Client: This site has a phenylalanine on a target strand, with binder side chains gathered around it. What does the surface want from a partner?

Consultant: It belongs to a bacterial IS200/IS605 family transposase, here facing a 63-residue minibinder. Every structure and verdict we discuss is computed, and no affinity is measured.

Target: MENANKSSSNAVYNIKLHIVLVTKYRRETLTPELLDYLKEAFADCLAAWRCNLVEFGGEPDHVHLLVDIHPALDISVLINNLKTASARRARNRFTEHIAAFYKKPQFWHRAYFVGSVGGVTLETVRAYVDAQGTEEHARKTVAKANGSGSPITRPPA

Starting binder: QLLFPYSSAEERLFQEMVEEFLDMPGEDEDEEDLKRMAEYLQLKGAANGLSFFVLFTDDDDDQ

Backbone model:
Amino acid sequence: MENANKSSSNAVYNIKLHIVLVTKYRRETLTPELLDYLKEAFADCLAAWRCNLVEFGGEPDHVHLLVDIHPALDISVLINNLKTASARRARNRFTEHIAAFYKKPQFWHRAYFVGSVGGVTLETVRAYVDAQGTEEHARKTVAKANGSGSPITRPPA
Amino acid sequence: QLLFPYSSAEERLFQEMVEEFLDMPGEDEDEEDLKRMAEYLQLKGAANGLSFFVLFTDDDDDQ
């Protein structure tokens, strides 16, 4: 698969990122209903940025997003927006549930994981990370299946 | 059924990196330990030719 543009109208999403977000303090806040809502919230936010949510999965304390992005986007700004918008929508929709876990308007852990997928060189991703330092930081699969959202458990060593 | 675009060997390393990230200390622990873990994971990814990063948002509050 080539990363250079080819012929044309098919151009676009030549960067795929795997993003892992973790709940604040690793609390098991994410019920199946909340995860379904978060998937919609992430998809809506990404579409507004002309990106695409390719895959979504979640456990009680973290989510995996596989996203298509344009290379011109500032990844740190995108992720910050994803976290802020999803947390706000979740708190508005599931107010009492979330209040049982957090006394402040908190939801996501500050740390997040991002890995490049397909074609993206280490240097390209490093540039995005470095830009983040000036401005403003699962998974799968084959892990266990879940009854209550614990499928992609710890991979064995 | 989650699509995993990495190859088999890269998929295993990726899963290991994510597992180590998920084992990071909670935010009620020393923030410097969190930053050291993030730097370690970043160096480990780079040493294996993969683009893995652990990054931080500026705000503690998700408004």

That phenylalanine is target Phe113. The binder's first helix lies against it, while a binder strand pairs with the target's backbone alongside.

Client: What does the first candidate do, with Phe53→Tyr, Phe56→Val and Asp59→Glu?

Consultant: It is computed to be neutral, so the start remains the running best. On the binder's strand, Tyr53 keeps its backbone pairing with target Val114 but leaves target Val125, Arg126 and Val129. Val56 still touches target Arg110 and Ala111, suggesting that a ring is unnecessary there.

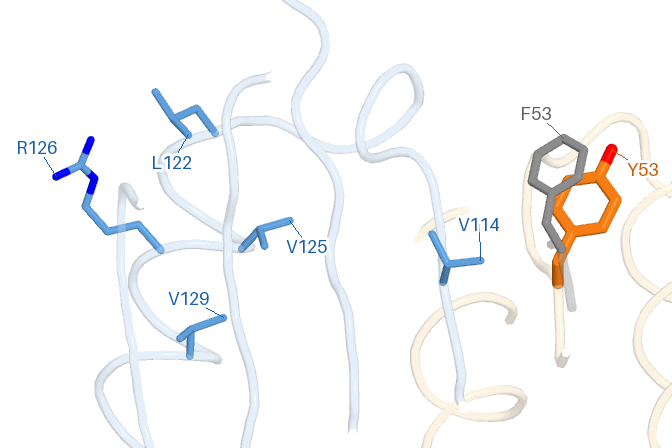
Binder Phe53→Tyr, old side chain gray and new orange, with target Val114, Val125 and Arg126 in blue. Throughout, dashed lines are the polar contacts of just the one model drawn; the text counts only contacts that most of the models share.

Client: And Tyr6→Thr with Phe56→Tyr?

Consultant: The predicted binding hardly changes. The shorter Thr6 gives up a loop contact with target Val117, while Tyr56 keeps the phenylalanine's partners. Neither is retained.

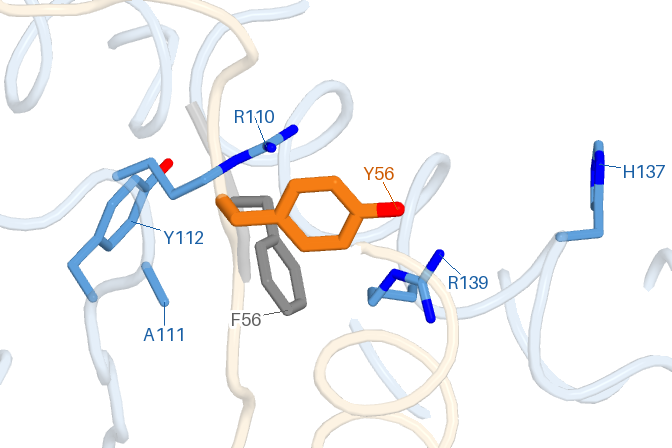
Phe56→Tyr beside target Arg110, Ala111 and Tyr112.

Client: What about Phe52→Met and Leu55→Gly, both on the strand?

Consultant: The pair is expected to help, and becomes the running best. Met52 still rests on target Phe113. Gly55 loses the side-chain contact with target Tyr112 but keeps the backbone hydrogen bond. Binder Phe4 and Gln15 now reach target Tyr128, so less bulk may let the binder settle differently, though neither substitution can be credited alone.

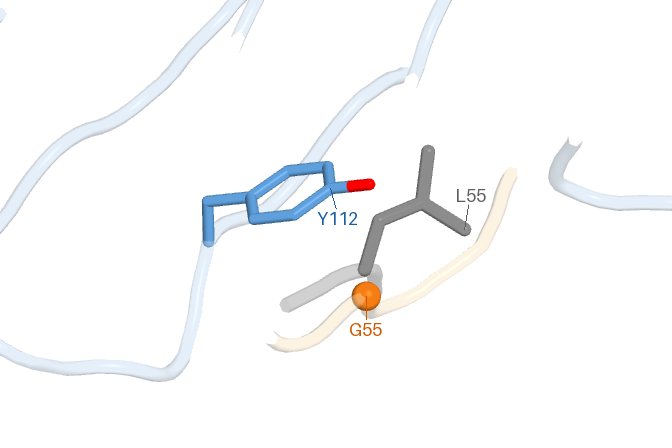
Leu55→Gly at target Tyr112, with the old binder laid onto the new pose.

Client: Suppose we add Gln1→Glu, Arg12→Gln and Leu13→Gly.

Consultant: The calculation is indifferent, and they are dropped. Glu1 only grazes target Lys140, and helix positions 12 and 13 have no lasting target contact before or after.

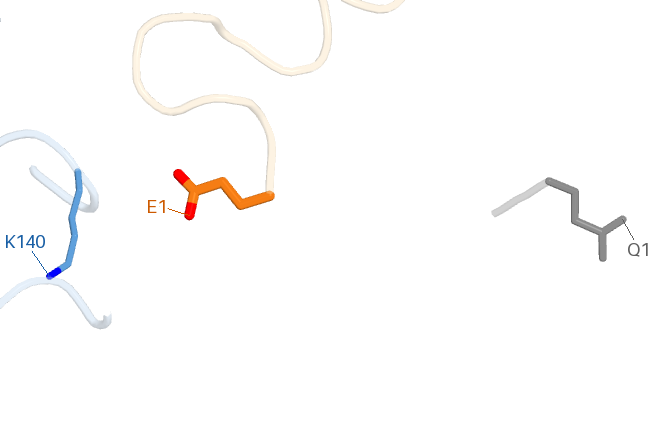
Gln1→Glu near target Lys140, with the old binder laid onto the new pose.

Client: How do Phe21→Leu, Leu34→Met and Asp62→Glu fare?

Consultant: This candidate is predicted to bind worse. From the first helix, binder Phe21 spans target Val20, Val22, Ala111, Tyr112 and Phe113, whereas leucine reaches only Phe113. Met34 preserves the contact with target His109, and binder position 62 was marginal already. An underfilled hydrophobic patch is the likeliest cause.

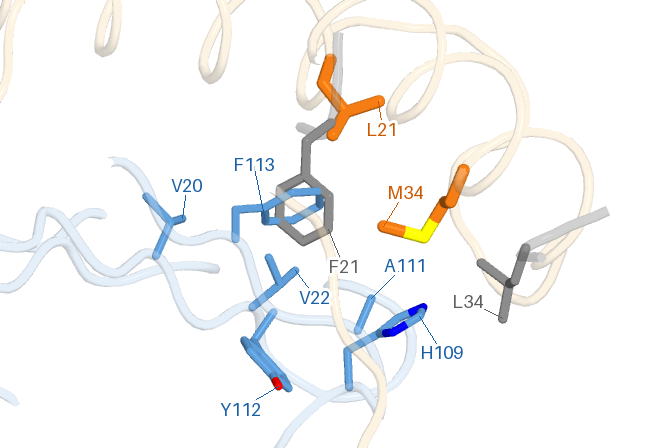
Phe21→Leu and Leu34→Met with target Val20, Val22, His109 and Phe113.

Client: Then Glu11→Pro and Ala46→Pro?

Consultant: They are expected to hurt. Pro11 gains packing on target Thr124 and Pro46 stays off the target, but binder Phe14 loses target Phe113. Both prolines sit in helices and lack a backbone hydrogen donor, so they may disturb the fold.

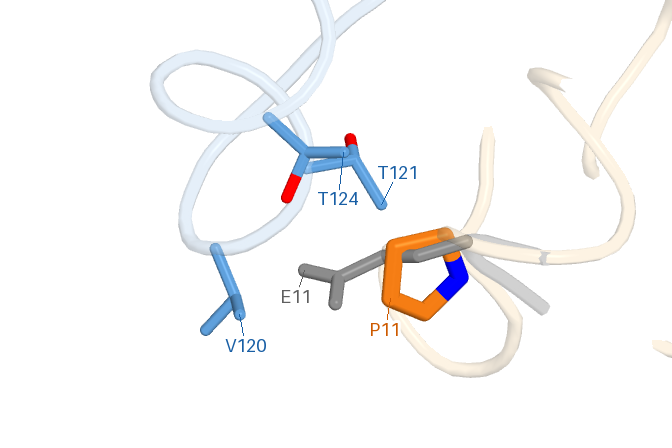
Glu11→Pro near target Val120, Thr121 and Thr124.

Client: What comes of Pro5→Lys, Ser51→Asn and Asp60→Gly?

Consultant: These loop substitutions are favored by the calculation, and all join the running best. Asn51 keeps serine's backbone pairing with target Ser116 and adds packing against it. That may firm up the end of the strand, but the other two could contribute without steadily touching the target.

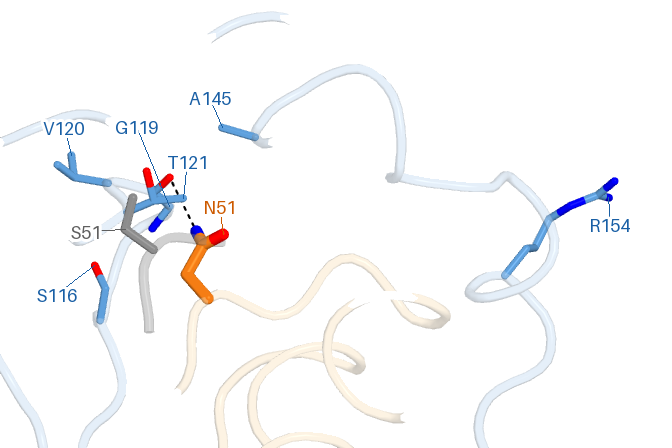
Ser51→Asn with target Ser116, Gly119 and Thr121.

Client: How about Glu19→Arg with Phe21→Tyr?

Consultant: That is computed to be strongly unfavorable. Arg19 gains a salt bridge to target Glu59, but Tyr21 holds only target Phe113 of the ring's former partners, and binder Met24 leaves target Ala111. The added hydroxyl may fit this largely nonpolar patch poorly.

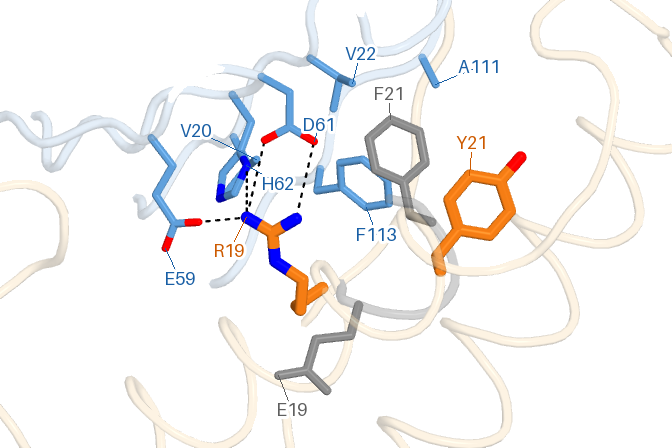
Phe21→Tyr and Glu19→Arg among target Val20, Val22, Glu59 and Phe113.

Client: And Phe4→Thr, Gly49→Leu and Thr57→Phe?

Consultant: They are expected to hurt badly. Thr4 abandons target His18 and His64, and Leu49 finds no partner. Just past the strand, Phe57 keeps backbone pairing with target Arg110 but has no hydroxyl for hydrogen bonding and loses target Tyr112. Either loss could matter.

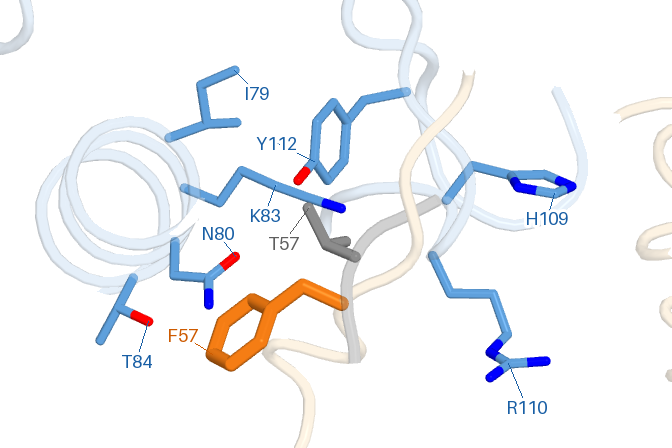
Thr57→Phe with target Asn80, Lys83, Arg110 and Tyr112.

Client: What happens with Phe4→Tyr and Leu22→Ala?

Consultant: The calculation disfavors them. Tyr4 also leaves target His18 and His64. Ala22 keeps its backbone bond to target Arg26 and its contact with target His62, but no longer reaches target Val20. A new salt bridge from binder Asp23 to target Arg26 apparently cannot replace that packing.

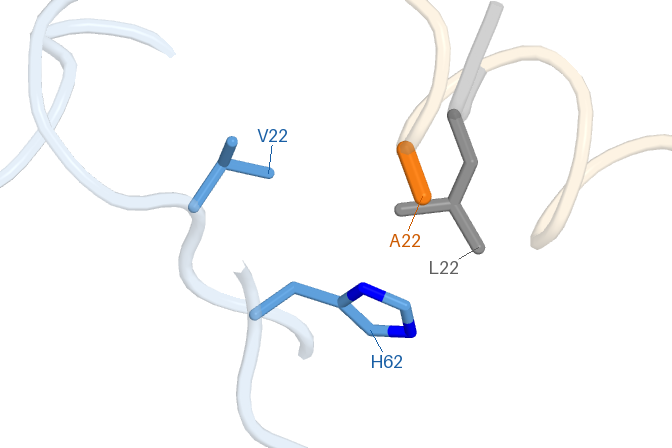
Leu22→Ala near target Val22 and His62, with the old binder laid onto the new pose.

Client: Take Phe21→Glu with Gln63→Tyr.

Consultant: It is predicted to bind far worse. No reliable pose emerges, so its contacts are unknown. Binder Gln63 previously touched target Pro105, but I suspect position 21 more, because burying a carboxylate among valines is costly.

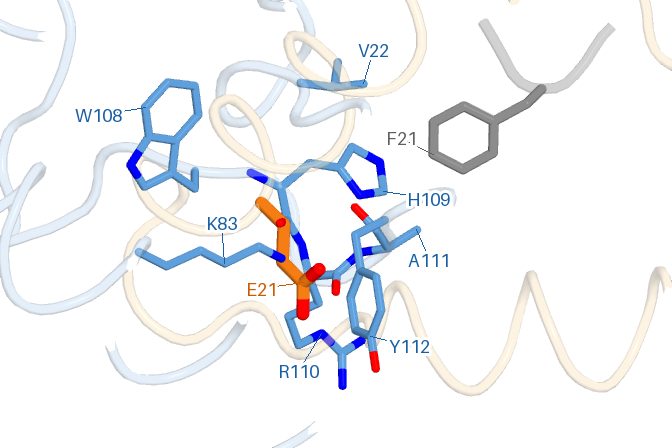
Phe21→Glu near target Val22, Ala111 and Tyr112, with the variant laid onto the earlier pose.

Client: What of Met17→Tyr, Glu27→Gln and Ala46→Phe?

Consultant: The trio is strongly disfavored by the calculation. Yet Tyr17 still just brushes target Phe113, Gln27 still meets target Tyr25, and Phe46 stays clear. Binder Glu31 loses its salt bridge to target Arg110 as binder Glu29 gains one to target Lys24. The contacts don't explain so large a drop.

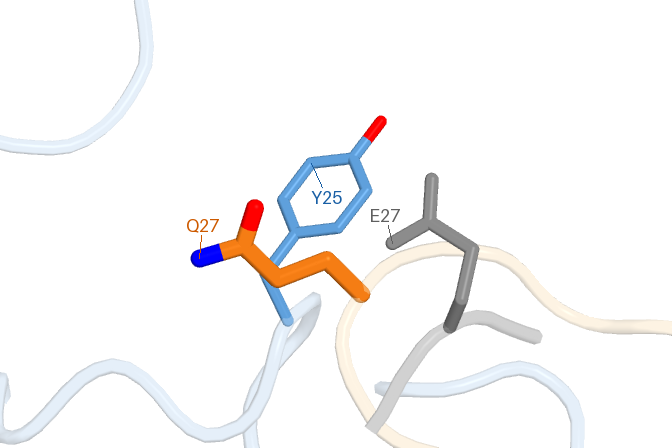
Glu27→Gln beside target Tyr25, with the old binder laid onto the new pose.

Client: And Leu22→Arg, Phe53→Tyr and Phe56→Glu together?

Consultant: They are computed to be unfavorable. The binder adopts a different pose, with Arg22 bridging to target Glu59 and Glu56 to target Arg110. Position 22 gives up target Val20, His62 and Arg26, and Tyr53 loses target Tyr112. Exposed charge pairs seem a poor trade for those contacts.

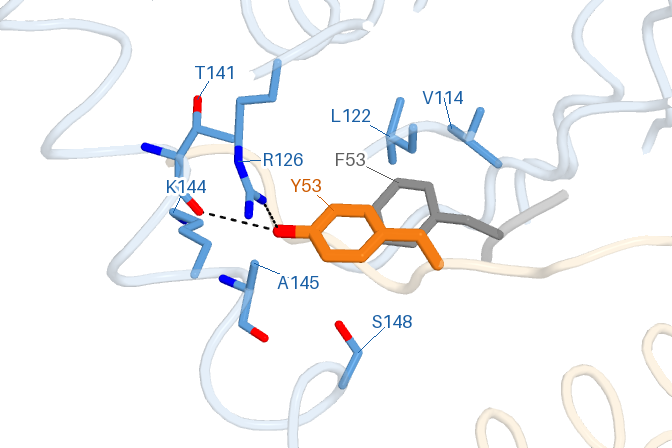
Phe53→Tyr with target Val114, Leu122 and Arg126, the old binder laid onto the new pose.

Client: How does Pro25→Asp with Asp58→Gly look?

Consultant: Predicted binding is worse. Asp25 gains a hydrogen bond to target His109, which proline hardly touched, and Gly58 skims target Arg110. However, binder Met24 slips off target Ala111, perhaps because proline was holding that loop in shape.

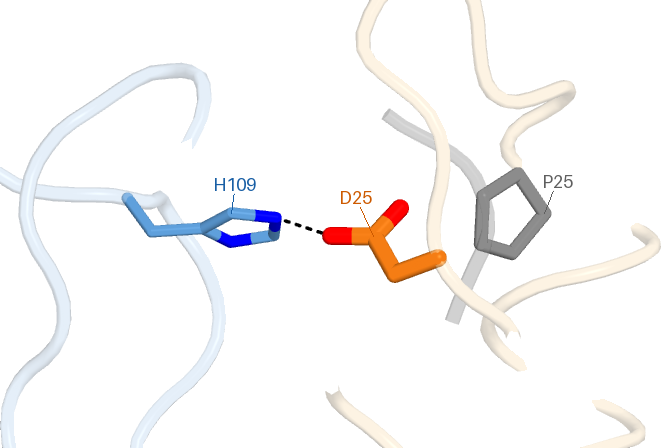
Pro25→Asp at target His109, with the old binder laid onto the new pose.

Client: What if Phe21→Leu comes with Leu34→Lys?

Consultant: That is expected to hurt considerably. Leu21 touches target Ala111 and Phe113 but misses both valines and Tyr112. On the second helix, Lys34 exchanges packing on target His109 for a positive charge near target Arg110, probably adding repulsion to a loose fit.

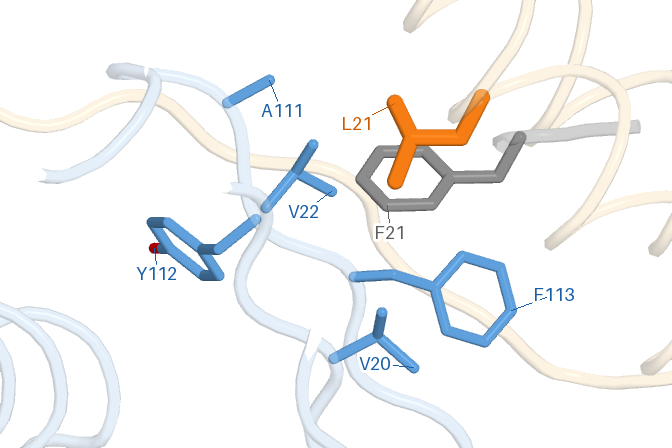
Phe21→Leu against target Val20, Val22, Ala111, Tyr112 and Phe113.

Client: And Tyr6→Leu with Phe56→Val?

Consultant: This candidate is predicted to bind better and becomes the running best. Position 6 has no stable target contact either way. Val56, a good strand former, packs on target Arg110 instead of Ala111. Binder Leu34 also moves onto that arginine, and binder Gly26 gains a backbone bond to target His109. Val56 appeared in a neutral candidate earlier, so any benefit may depend on context.

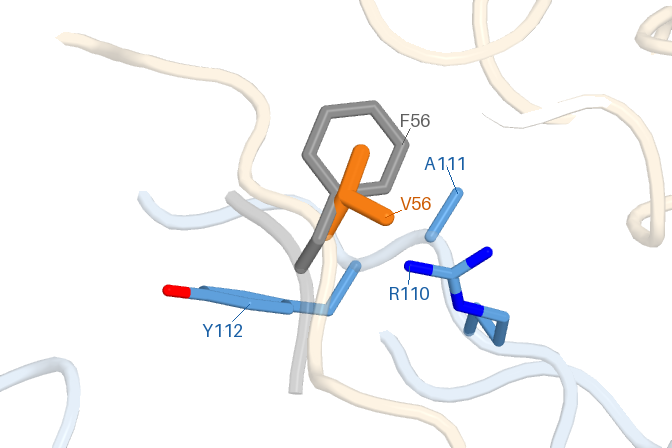
Phe56→Val with target Arg110, Ala111 and Tyr112, the old binder laid onto the new pose.

Client: What about Phe21→Tyr alongside Gln42→Glu?

Consultant: It is computed to be very unfavorable. Glu42 stays off the target. This time Tyr21 keeps most of the packing and hydrogen-bonds to the backbone of target Ala111 and Tyr112. But binder Met24 loses target Val22 and Ala111, and binder Gly26 loses target His109. Accommodating the hydroxyl may displace the neighboring loop.

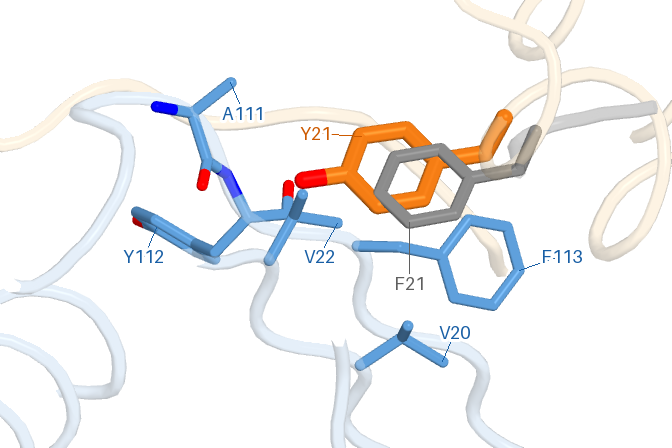
Phe21→Tyr among target Val20, Val22, Ala111, Tyr112 and Phe113.

Client: How do Met24→Leu and Thr57→Asp compare?

Consultant: The calculation strongly disfavors them. Branched Leu24 keeps target His109 but lacks methionine's reach to target Val22 and Ala111. Asp57 forms a salt bridge with target Lys83 but loses threonine's extra bond to the backbone of target Arg110. Binder Asp28 also parts from target Lys24, so the blame is hard to divide.

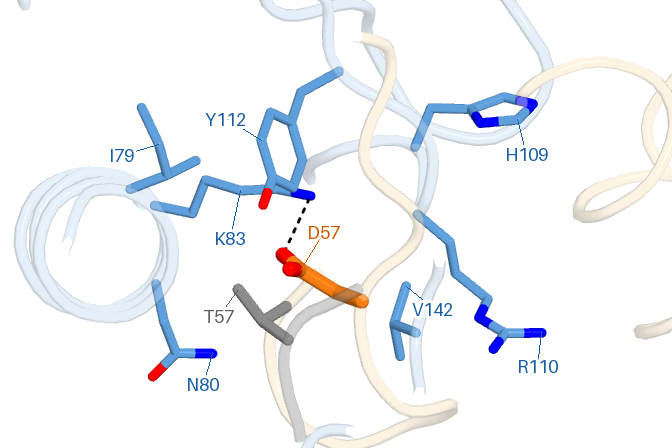
Thr57→Asp with target Lys83, Arg110 and Tyr112.

Client: And Val18→Thr, Leu41→Ile and Asp62→Pro?

Consultant: Much worse binding is predicted. The more polar Thr18 leaves target Phe113 for target His18 and Tyr128, while Ile41 moves onto Phe113. Pro62 retains only a glancing contact with target Pro105, and binder Asp28 again loses target Lys24. The helices may be seated less well.

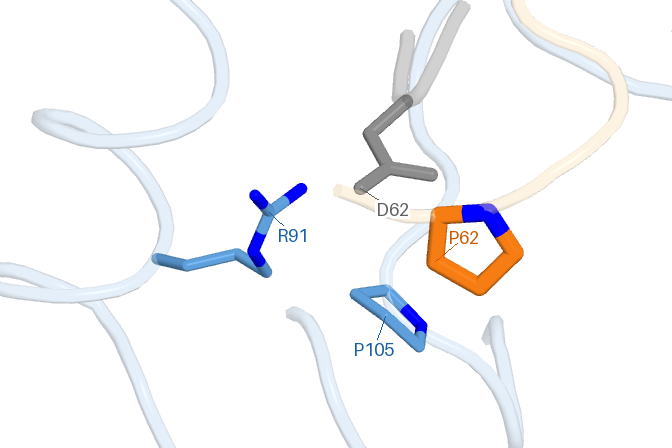
Asp62→Pro near target Arg91 and Pro105.

Client: Which design comes out on top?

Consultant: The one carrying Pro5→Lys, Tyr6→Leu, Ser51→Asn, Phe52→Met, Leu55→Gly, Phe56→Val and Asp60→Gly. It is predicted to bind far better than the start, with a confidently modelled interface.

Final binder: QLLFKLSSAEERLFQEMVEEFLDMPGEDEDEEDLKRMAEYLQLKGAANGLNMFVGVTDDGDDQ

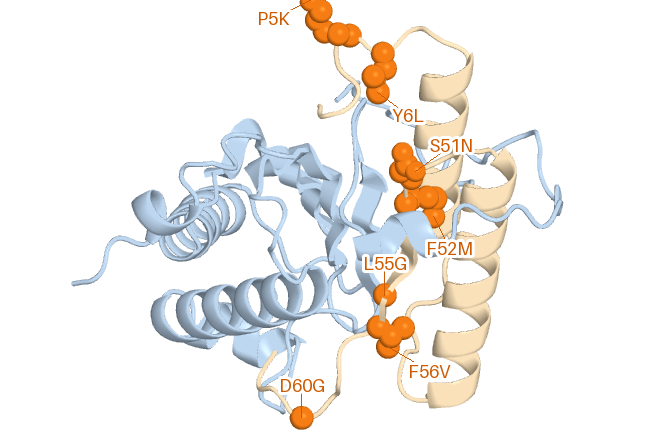
The final complex, target pale blue and binder pale orange, with side chains that differ from the start as orange spheres.

Client: So what does this target want?

Consultant: The predictions favor nonpolar cover over target Val20, Val22, Ala111 and Phe113. Binder Phe21 is central, supported by Phe14, Val18 and Met52, with Leu22 and a long, flexible Met24 at the edge.

They also favor backbone pairing from binder positions 51, 53, 55 and 57 to target Ser116, Val114, Tyr112 and Arg110. Along that stretch, binder Phe53 supplies packing, small residues suffice at 55 and 56, and Thr57 offers a compact hydroxyl near target Lys83. At the rim, acidic binder residues 28, 31 and 59 complement target Lys24 and Arg110.

They argue against leucine, tyrosine or glutamate at binder position 21, prolines within the helices, positive charge near target Arg110, and salt bridges bought at the expense of packing. Since every candidate combines substitutions, each single-position preference remains an inference.